# Tuning a nanobody against a tetratricopeptide repeat protein

The starting design was a 115-residue nanobody (VHH) set against a largely helical face of a tetratricopeptide repeat domain protein from Cytophagales.

Target sequence: MFTLKVRLLLGTAALLATVFSLFYQNYPSTILYIACIAVLVVGYYRNGTVWLALQQLRRQKYDKANEYLSEIKQPERLAKSQKGYYYFIKAFVAMSKDDIHTAETMFNQALEFGVRTQNNEALVYLHLADIKVVHKDKAAAEAYLQKLQALKYRANLQSFINEVNEGVAEL

Starting nanobody: QVQLQESGGGLVQPGGSLRLSCAASGSISDIRSVGWYRQPPGKQREWVATISKKGTIRYADSVKGRFAISRDNAKNTVYLQMNDLKPEDTAVYYCNARSLIGESWGQGTQVTVSS

Computed backbone of the complex, before any changes:
Amino acid sequence: MFTLKVRLLLGTAALLATVFSLFYQNYPSTILYIACIAVLVVGYYRNGTVWLALQQLRRQKYDKANEYLSEIKQPERLAKSQKGYYYFIKAFVAMSKDDIHTAETMFNQALEFGVRTQNNEALVYLHLADIKVVHKDKAAAEAYLQKLQALKYRANLQSFINEVNEGVAEL
Amino acid sequence: QVQLQESGGGLVQPGGSLRLSCAASGSISDIRSVGWYRQPPGKQREWVATISKKGTIRYADSVKGRFAISRDNAKNTVYLQMNDLKPEDTAVYYCNARSLIGESWGQGTQVTVSS
């Protein structure tokens, strides 16, 4: 996956090579360069920088992850699985800034398009439950925790699960 | 990734006091909460106290009223003041920091309460 700057650099080089190959009437090379440009354009619209942003999220670098996502000008054109992770990452960026309303909306969008692993799905339900505890909605928090309990998740979520359960019990 | 270092452990008489410190290094902007856990000899690690990013404090029932958790954001340090220590408080005490997607642990500090 490439950043927008790298894609523009490669695209400019390919465009110049296309013009050069047309000028010398080298049509097989021209077709190759046009195909390279098409691959770059399709790759940009279908995948964007979501994978790069996901890697930064895993490193807990939320501002850098958001920087990569901001390079995506048309998120609606992403592949469905990439949309799911786009919203997943956006939700954590919003959480890192205490923007609870944006985070909740983005978590629900991530569930709508889907995330690939049960651990990531569990993490979404866990945060949605925590948001409902903050808003004092016991029934909604319990519903999210029930959905989380049906999933397989990593042990490193268990202390947070315990904290959210205690928060629900105090409502 | 945040690295955690505990300090302040040692040997103390019953009824005594200790203050544990947990210093964080690396990026802490995304830490949701910091807590203390302990592992008594031959037992499972158990939760002691947690302080959230917003300052909400929670204690295990076994330490409530005796332990106080506090936080110094300027020093990136979380403290556990342990008063009226009892032999059952003997354990390795671990600092735990939770982010939005996981958690980190310190190496632990030994607290021994004995006559």

Residues are numbered sequentially along each chain, not by an antibody convention. All structures and binding outcomes here were predicted by computer rather than measured.

CDR3 supplied most of the initial contacts. Its Leu100 and Ile101 lay against a mostly hydrophobic patch around target Phe92, while Arg98 and Glu103 met the stretch from target Asn156 to Glu163. In CDR1, Asp30 touched target Tyr62 and Arg32 paired with target Asp130. Each candidate was made from the best design so far, the incumbent, and compared with it.

## Candidate 1: L100Q

The binder's Leu100 nestled among target Tyr62, Phe92, Met95, Ser96 and His127, with a backbone hydrogen bond to His127. Glutamine was predicted to diminish binding, and the starting design stayed. No reliable pose emerged; a polar amide probably suited this greasy site poorly.

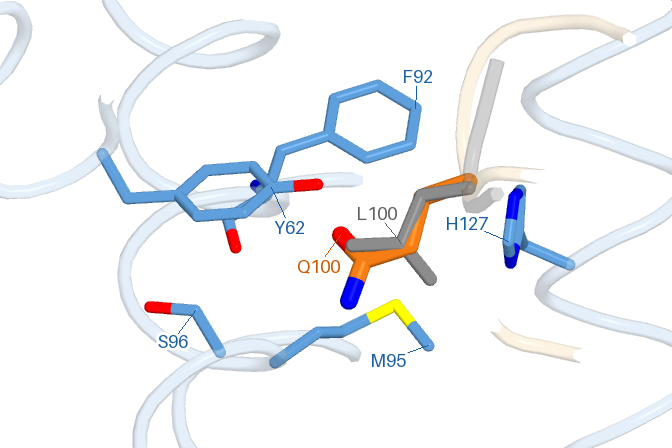
L100Q beside target Tyr62, Phe92, Met95, Ser96 and His127, with the old side chain gray, the new one orange and target residues blue. Each close-up shows one of several predicted models, with close polar atoms joined by dashes; only those that persist from model to model count as bonds in the text.

## Candidate 2: I101L

Next door, Ile101 rested on target Arg58, Gln60, Phe92 and Leu123. Predicted affinity was essentially unchanged, so isoleucine remained. Leucine kept Phe92 and reached target Leu57, while binder Val2 met Gln60 and Lys53 hydrogen-bonded to the backbone of target Ser96. The gains and losses apparently balanced.

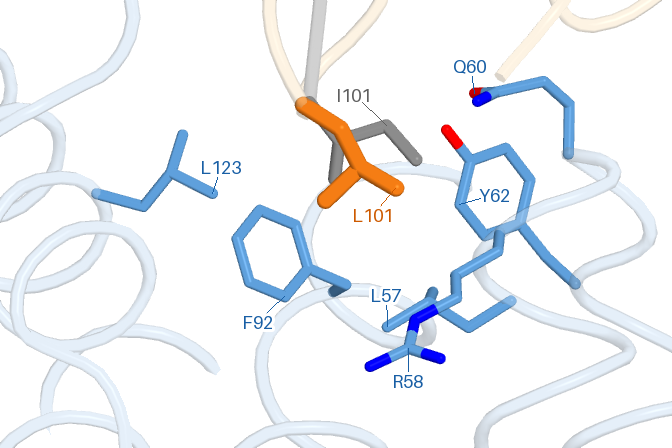
I101L with target Leu57, Arg58, Gln60, Phe92 and Leu123.

## Candidate 3: D30S/R58N/L100F/I101M

Both hydrophobic CDR3 residues changed, along with Asp30, which touched target Tyr62, and the binder's Arg58, which had no stable partner. The calculation disfavored the set, and it was dropped. Without a trustworthy pose, a poor fit around target Phe92 was only one possible explanation.

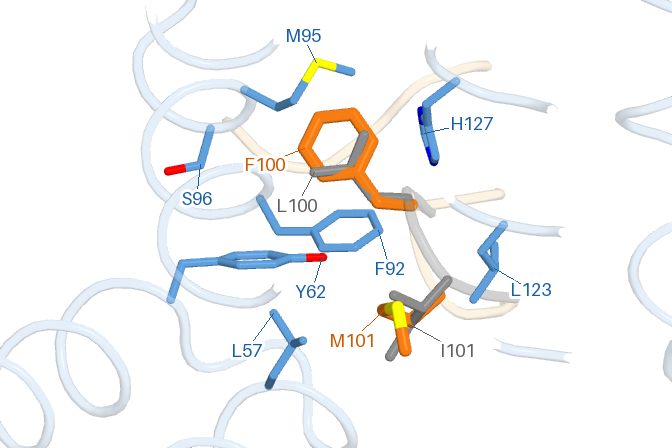
L100F and I101M near target Tyr62, Phe92, Leu123 and His127.

## Candidate 4: T56R

Thr56 in CDR2 made no lasting contact with the target. Arginine was predicted to boost binding greatly, and this candidate became the incumbent. Arg56 formed a salt bridge with target Glu170, and binder Ser33 gained a hydrogen bond to Glu163, although Asp30 left Tyr62. A long, positive side chain probably reached an acidic helix that threonine could not.

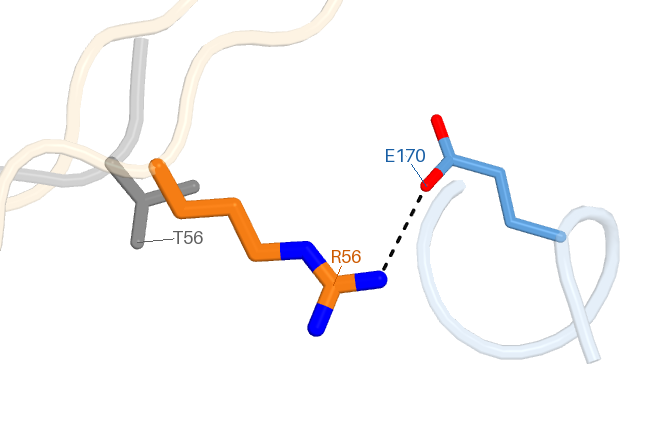
T56R with target Glu170.

## Candidate 5: D30E/S33A/N96F/I101Y

Asp30 now touched target Gln60, Ser33 bonded to Glu163, Asn96 grazed Ser159, and Ile101 occupied its patch. Predicted affinity was much lower, and the incumbent stood. Tyr101 spread to target Leu57 and Phe88 and hydrogen-bonded to Asn120, while Phe96 leaned on Ser159. However, Ala33 could not bond to Glu163, and binder Arg32 lost a salt bridge with target Asp98. Such polar losses may have outweighed the added packing.

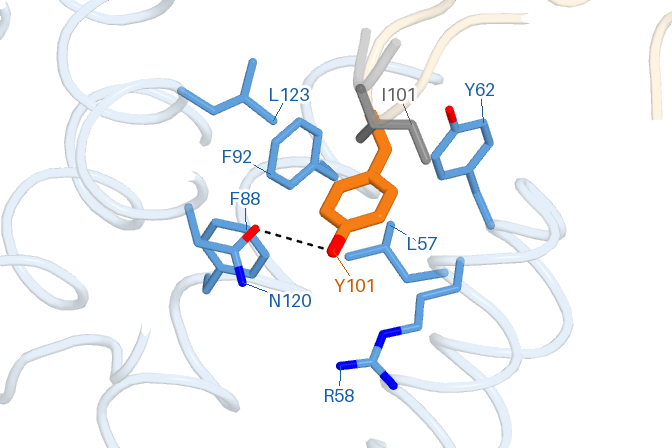
I101Y among target Leu57, Arg58, Phe88, Phe92, Asn120 and Leu123.

## Candidate 6: S52T/R58Y/G102D

Neither Ser52 nor Gly102 had a regular partner, whereas the binder's Arg58 by now lay against target Glu166 and paired with Glu170. The trio was expected to help and was carried forward. Tyr58 covered target Glu166, Gly167 and Glu170, Thr52 touched Glu163, and Asp102 hydrogen-bonded to Asn156. Framework Tyr37 also bonded to target Asn162. A ring may lie well over the space beside a helical glycine, but no mutation could be credited alone.

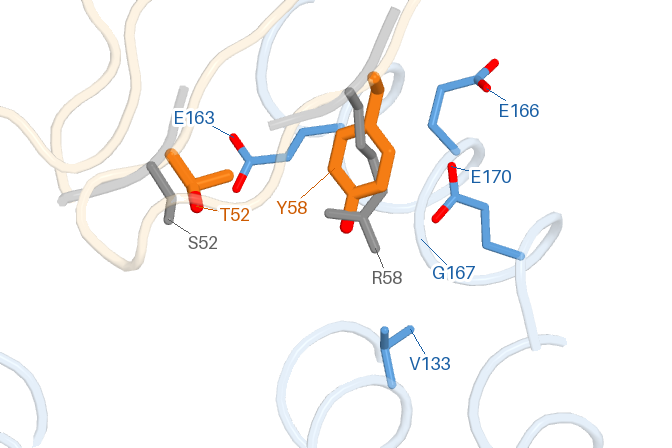
R58Y and S52T along target Glu163, Glu166, Gly167 and Glu170.

## Candidate 7: R32S/Y59H/N96G/L100Y

Arg32 only brushed target Met95 and Ser96, and Tyr59 brushed Glu166. Asn96 hydrogen-bonded to target Ser159, while Leu100 filled its usual site. These mutations were predicted to be very harmful and were discarded. Tyr100 kept Phe92, Met95 and His127 but lost Tyr62 and Ser96, Gly96 made no stable contact, and binder Tyr58 slipped off Gly167 and Glu170. The interface seemed to loosen in several places at once.

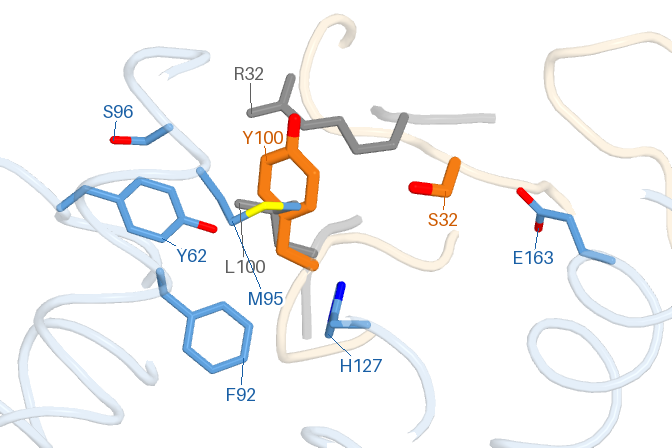
L100Y and R32S with target Tyr62, Phe92, Met95, His127 and Glu163.

## Candidate 8: S33F/N96S/R98A/E103D

Ser33 and Arg98 both engaged target Glu163, the arginine through a salt bridge while also resting on Phe160. Asn96 and Glu103 hydrogen-bonded to target Ser159. The calculation strongly disfavored this candidate, leaving the incumbent in place. No dependable pose was found, plausibly because the mutations disturbed the polar network at both Ser159 and Glu163.

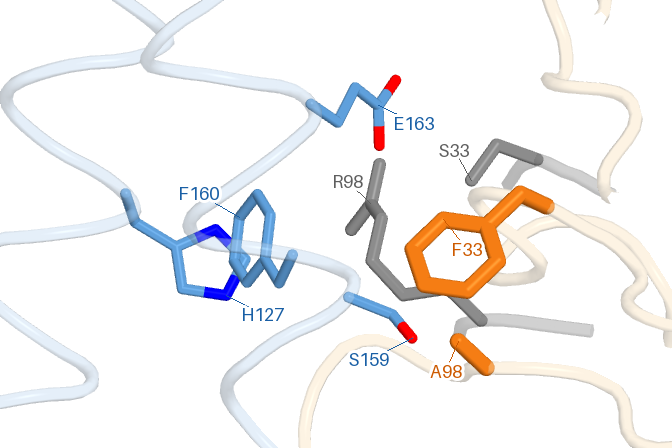
S33F and R98A near target Ser159, Phe160 and Glu163.

## Candidate 9: R32F/R98I/L100G

Here the lightly engaged Arg32 changed together with Arg98, the partner of target Glu163, and Leu100, seated by Phe92. The combination was expected to hurt badly and was set aside. Its placement was uncertain, but isoleucine cannot form a salt bridge and glycine has no side chain to pack, so either could have contributed.

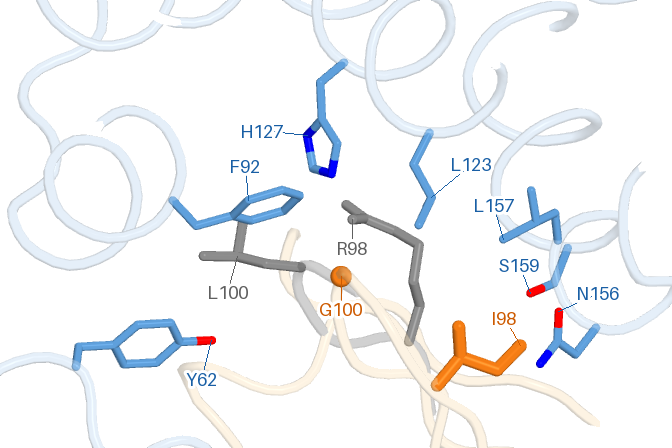
L100G and R98I near target Tyr62, Phe92, His127 and Ser159.

## Candidate 10: S99T

Ser99 in CDR3 hydrogen-bonded to target Gln60. Threonine was predicted to be harmless but no real gain, so serine stayed. Thr99 preserved the bond and added some packing against Gln60, suggesting that there was room for its methyl group.

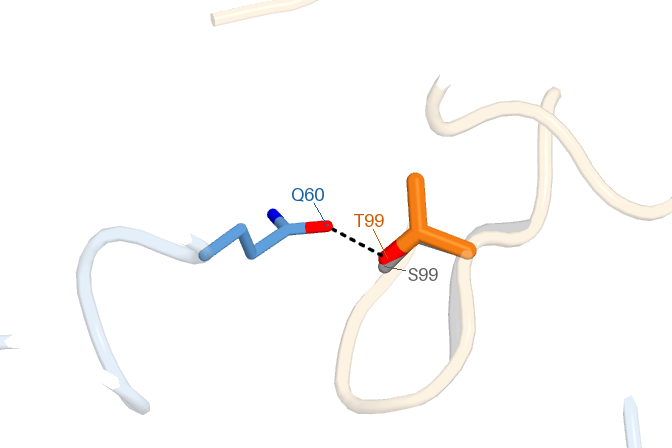
S99T with target Gln60.

## Candidate 11: T50V/I57L/E103P

The binder's Thr50 and Ile57 skimmed target Glu163 and Glu170, respectively, while Glu103 lay on Asn156 and bonded to Ser159. Predicted affinity was lower, and the mutations were not kept. Pro103 still touched Asn156 but lacked the hydrogen bond, Val50 and Leu57 had no lasting partners, and Ile101 left target Gln60. The missing bond or a stiffer CDR3 may have mattered.

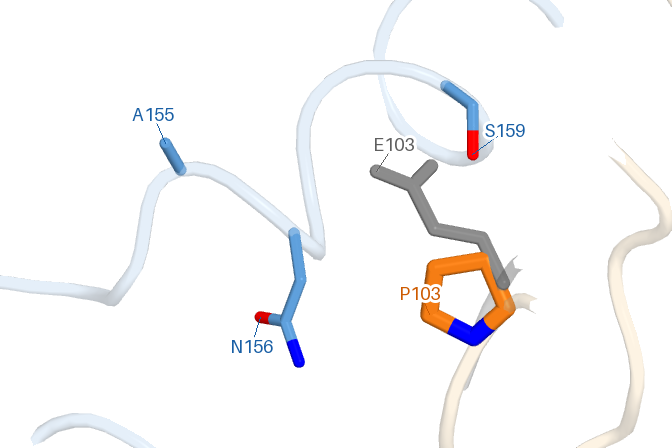
E103P beside target Ala155, Asn156 and Ser159.

## Candidate 12: I28V/V34L/R56K/S99T

Ile28 and Val34 in CDR1 had no persistent target contact, nor by this stage did Arg56; Ser99 bonded to target Gln60. The set was predicted to boost binding and became the incumbent. Lys56 restored the salt bridge to target Glu170, and Thr99 bonded to and packed against Gln60. Binder Trp47 replaced Tyr37 at target Asn162, Glu103 gained a bond to the Ser159 backbone, and Thr52 left Glu163. Since S99T alone had been neutral, the salt bridge was a plausible cause, though indirect effects of Val28 and Leu34 could not be excluded.

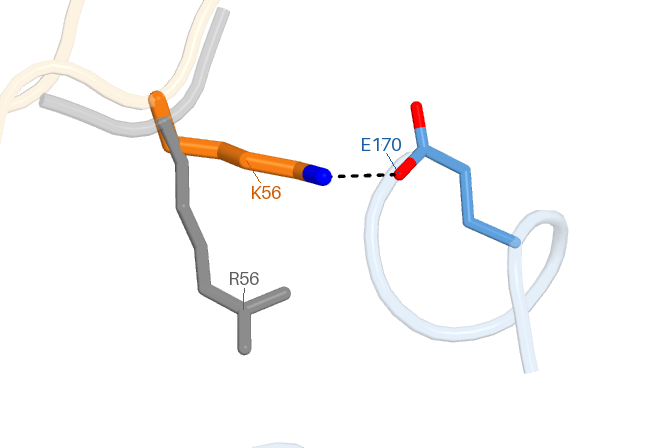
R56K with target Glu170.

## Candidate 13: D30N/T50K/K56Y/L100K

Asp30 grazed target Gln60 and Tyr62, and Thr50 grazed Glu163. Lys56 paired with Glu170, and Leu100 sat in the hydrophobic patch. The calculation came down heavily against this candidate, which was dropped. It gave no credible pose; removing the charge facing Glu170 and putting one into a nonpolar site were both likely liabilities.

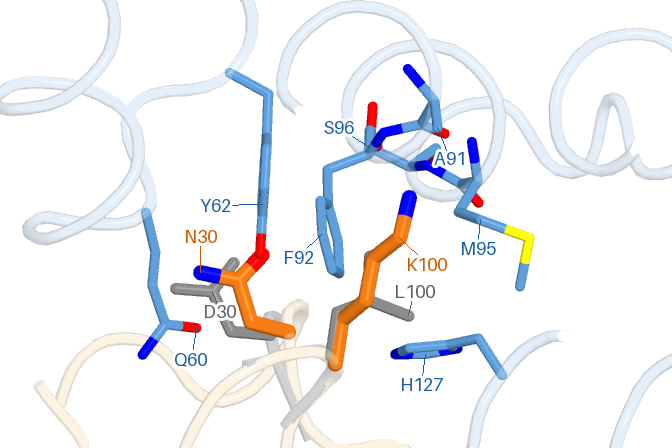
L100K and D30N laid onto the earlier design's pose, near target Gln60, Tyr62, Phe92, Met95 and His127.

## Candidate 14: I101V/D102F/E103R

Ile101 packed around target Phe92, Asp102 hydrogen-bonded to Asn156, and Glu103 held both the side chain and backbone of Ser159. Predicted affinity fell sharply, so the incumbent remained. The binder could not be placed with confidence, perhaps because both acidic residues serving that target segment were gone.

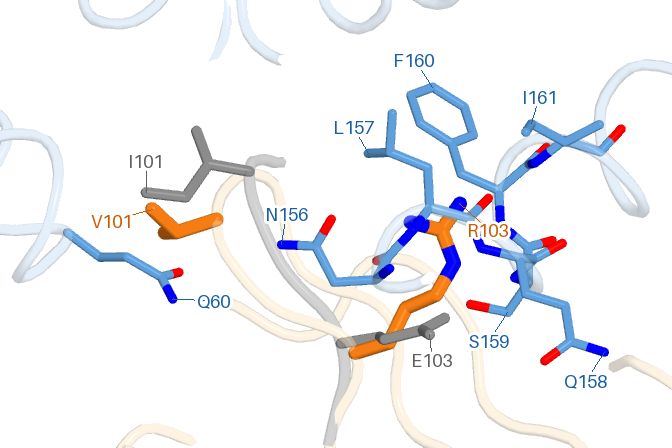
I101V and E103R laid onto the earlier design's pose, near target Gln60, Asn156, Ser159 and Phe160.

## Candidate 15: T99R

Thr99 touched and hydrogen-bonded to target Gln60. Arginine was predicted to diminish binding severely and was not adopted. Arg99 found no stable partner, and the contacts of binder Asp102 with Asn156 and Trp47 with Asn162 disappeared. With serine and threonine both tolerated, the position seemed to need a short side chain bearing a hydroxyl.

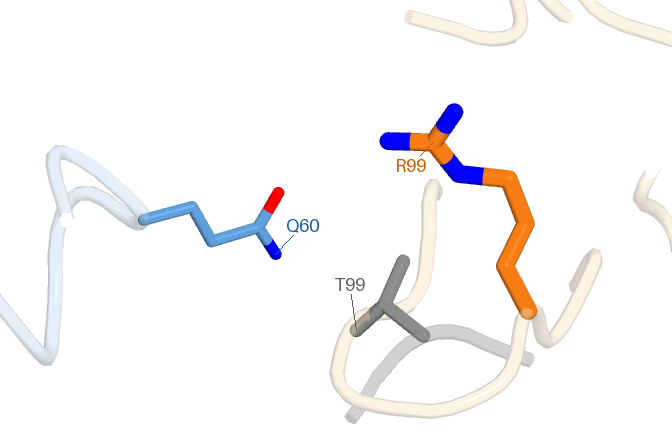
T99R with target Gln60.

## Candidate 16: R98K

Arg98 rested on target Phe160 and formed a salt bridge with Glu163. Lysine was expected to hurt greatly, and arginine was retained. Lys98 kept both contacts and even hydrogen-bonded to target Ser159, but binder Asn96 lost its bond to that serine, Glu103 lost its bond to the serine's backbone, and Trp47 left Asn162. Charge alone was apparently insufficient; arginine's broad, flat tip may have kept the surrounding network in register.

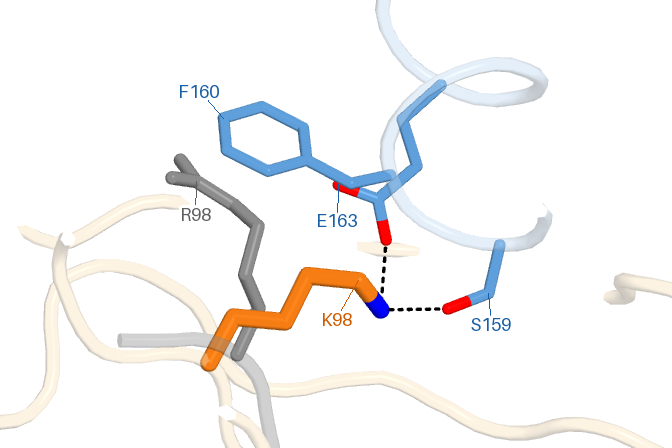
R98K among target Ser159, Phe160 and Glu163.

## Candidate 17: N96Y/T99S/I101V/E103R

Asn96 and Glu103 bonded to target Ser159, Thr99 bonded to Gln60, and Ile101 packed near Phe92. The set was predicted to be harmful and was not kept. Ser99 retained its bond, and Val101 touched target Leu57, Gln60, Phe92 and Leu123. Tyr96 merely leaned on Ser159, while Arg103 bonded to the Ala155 backbone instead. Losing the hydrogen bonds to Ser159 was a likely cost.

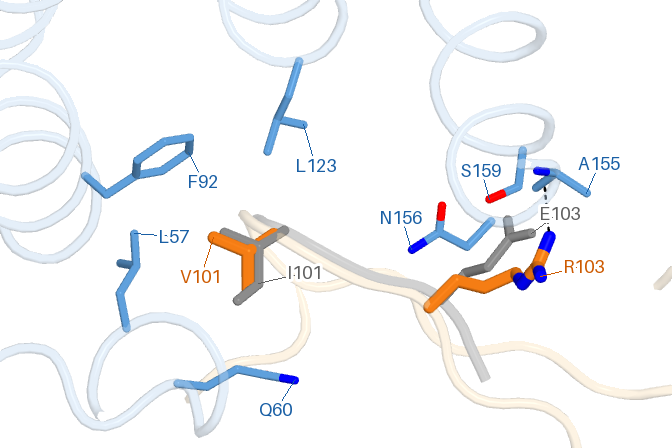
I101V and E103R with target Leu57, Gln60, Phe92, Leu123, Ala155, Asn156 and Ser159.

## The resulting design and what the target favored

Candidate 12 was the best overall, with a confidently modelled interface and a predicted affinity far above that of the start. It carried I28V/V34L/S52T/T56K/R58Y/S99T/G102D.

Final nanobody: QVQLQESGGGLVQPGGSLRLSCAASGSVSDIRSLGWYRQPPGKQREWVATITKKGKIYYADSVKGRFAISRDNAKNTVYLQMNDLKPEDTAVYYCNARTLIDESWGQGTQVTVSS

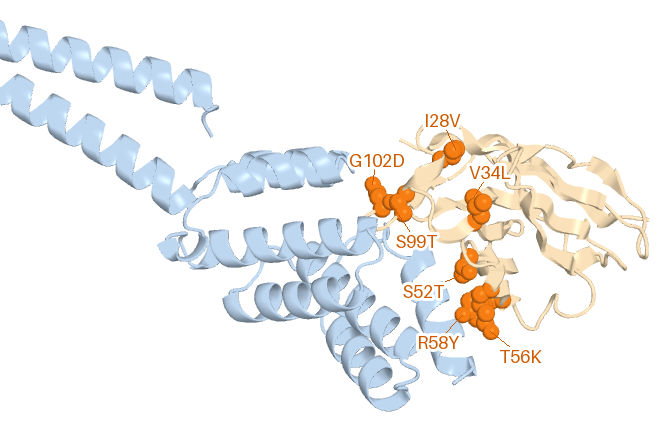
The final complex, with the target pale blue, the binder pale orange and the side chains that differ from the start as orange spheres.

The predictions favored aliphatic side chains against the patch around target Phe92: leucine at binder position 100, and isoleucine or leucine at 101. Beside them, position 99 preferred serine or threonine for hydrogen bonding to target Gln60.

In the middle of the interface, the favored arrangement had binder Arg98 and Ser33 engaging target Glu163, Asn96 and Glu103 bonding to Ser159, and Asp102 bonding to Asn156. Farther along the acidic helix, the calculation favored arginine or lysine at position 56, within reach of target Glu170. Tyr58 lay over Glu166 and Gly167, supported by framework Trp47, though Tyr58 and Asp102 were only introduced as part of a group.

The clearest things to avoid, by these predictions, were polar glutamine at 100, long arginine at 99 and even the conservative lysine at 98. Combinations that stripped hydrogen bonds from target Ser159 or Glu163 were also disfavored, even when they added packing elsewhere.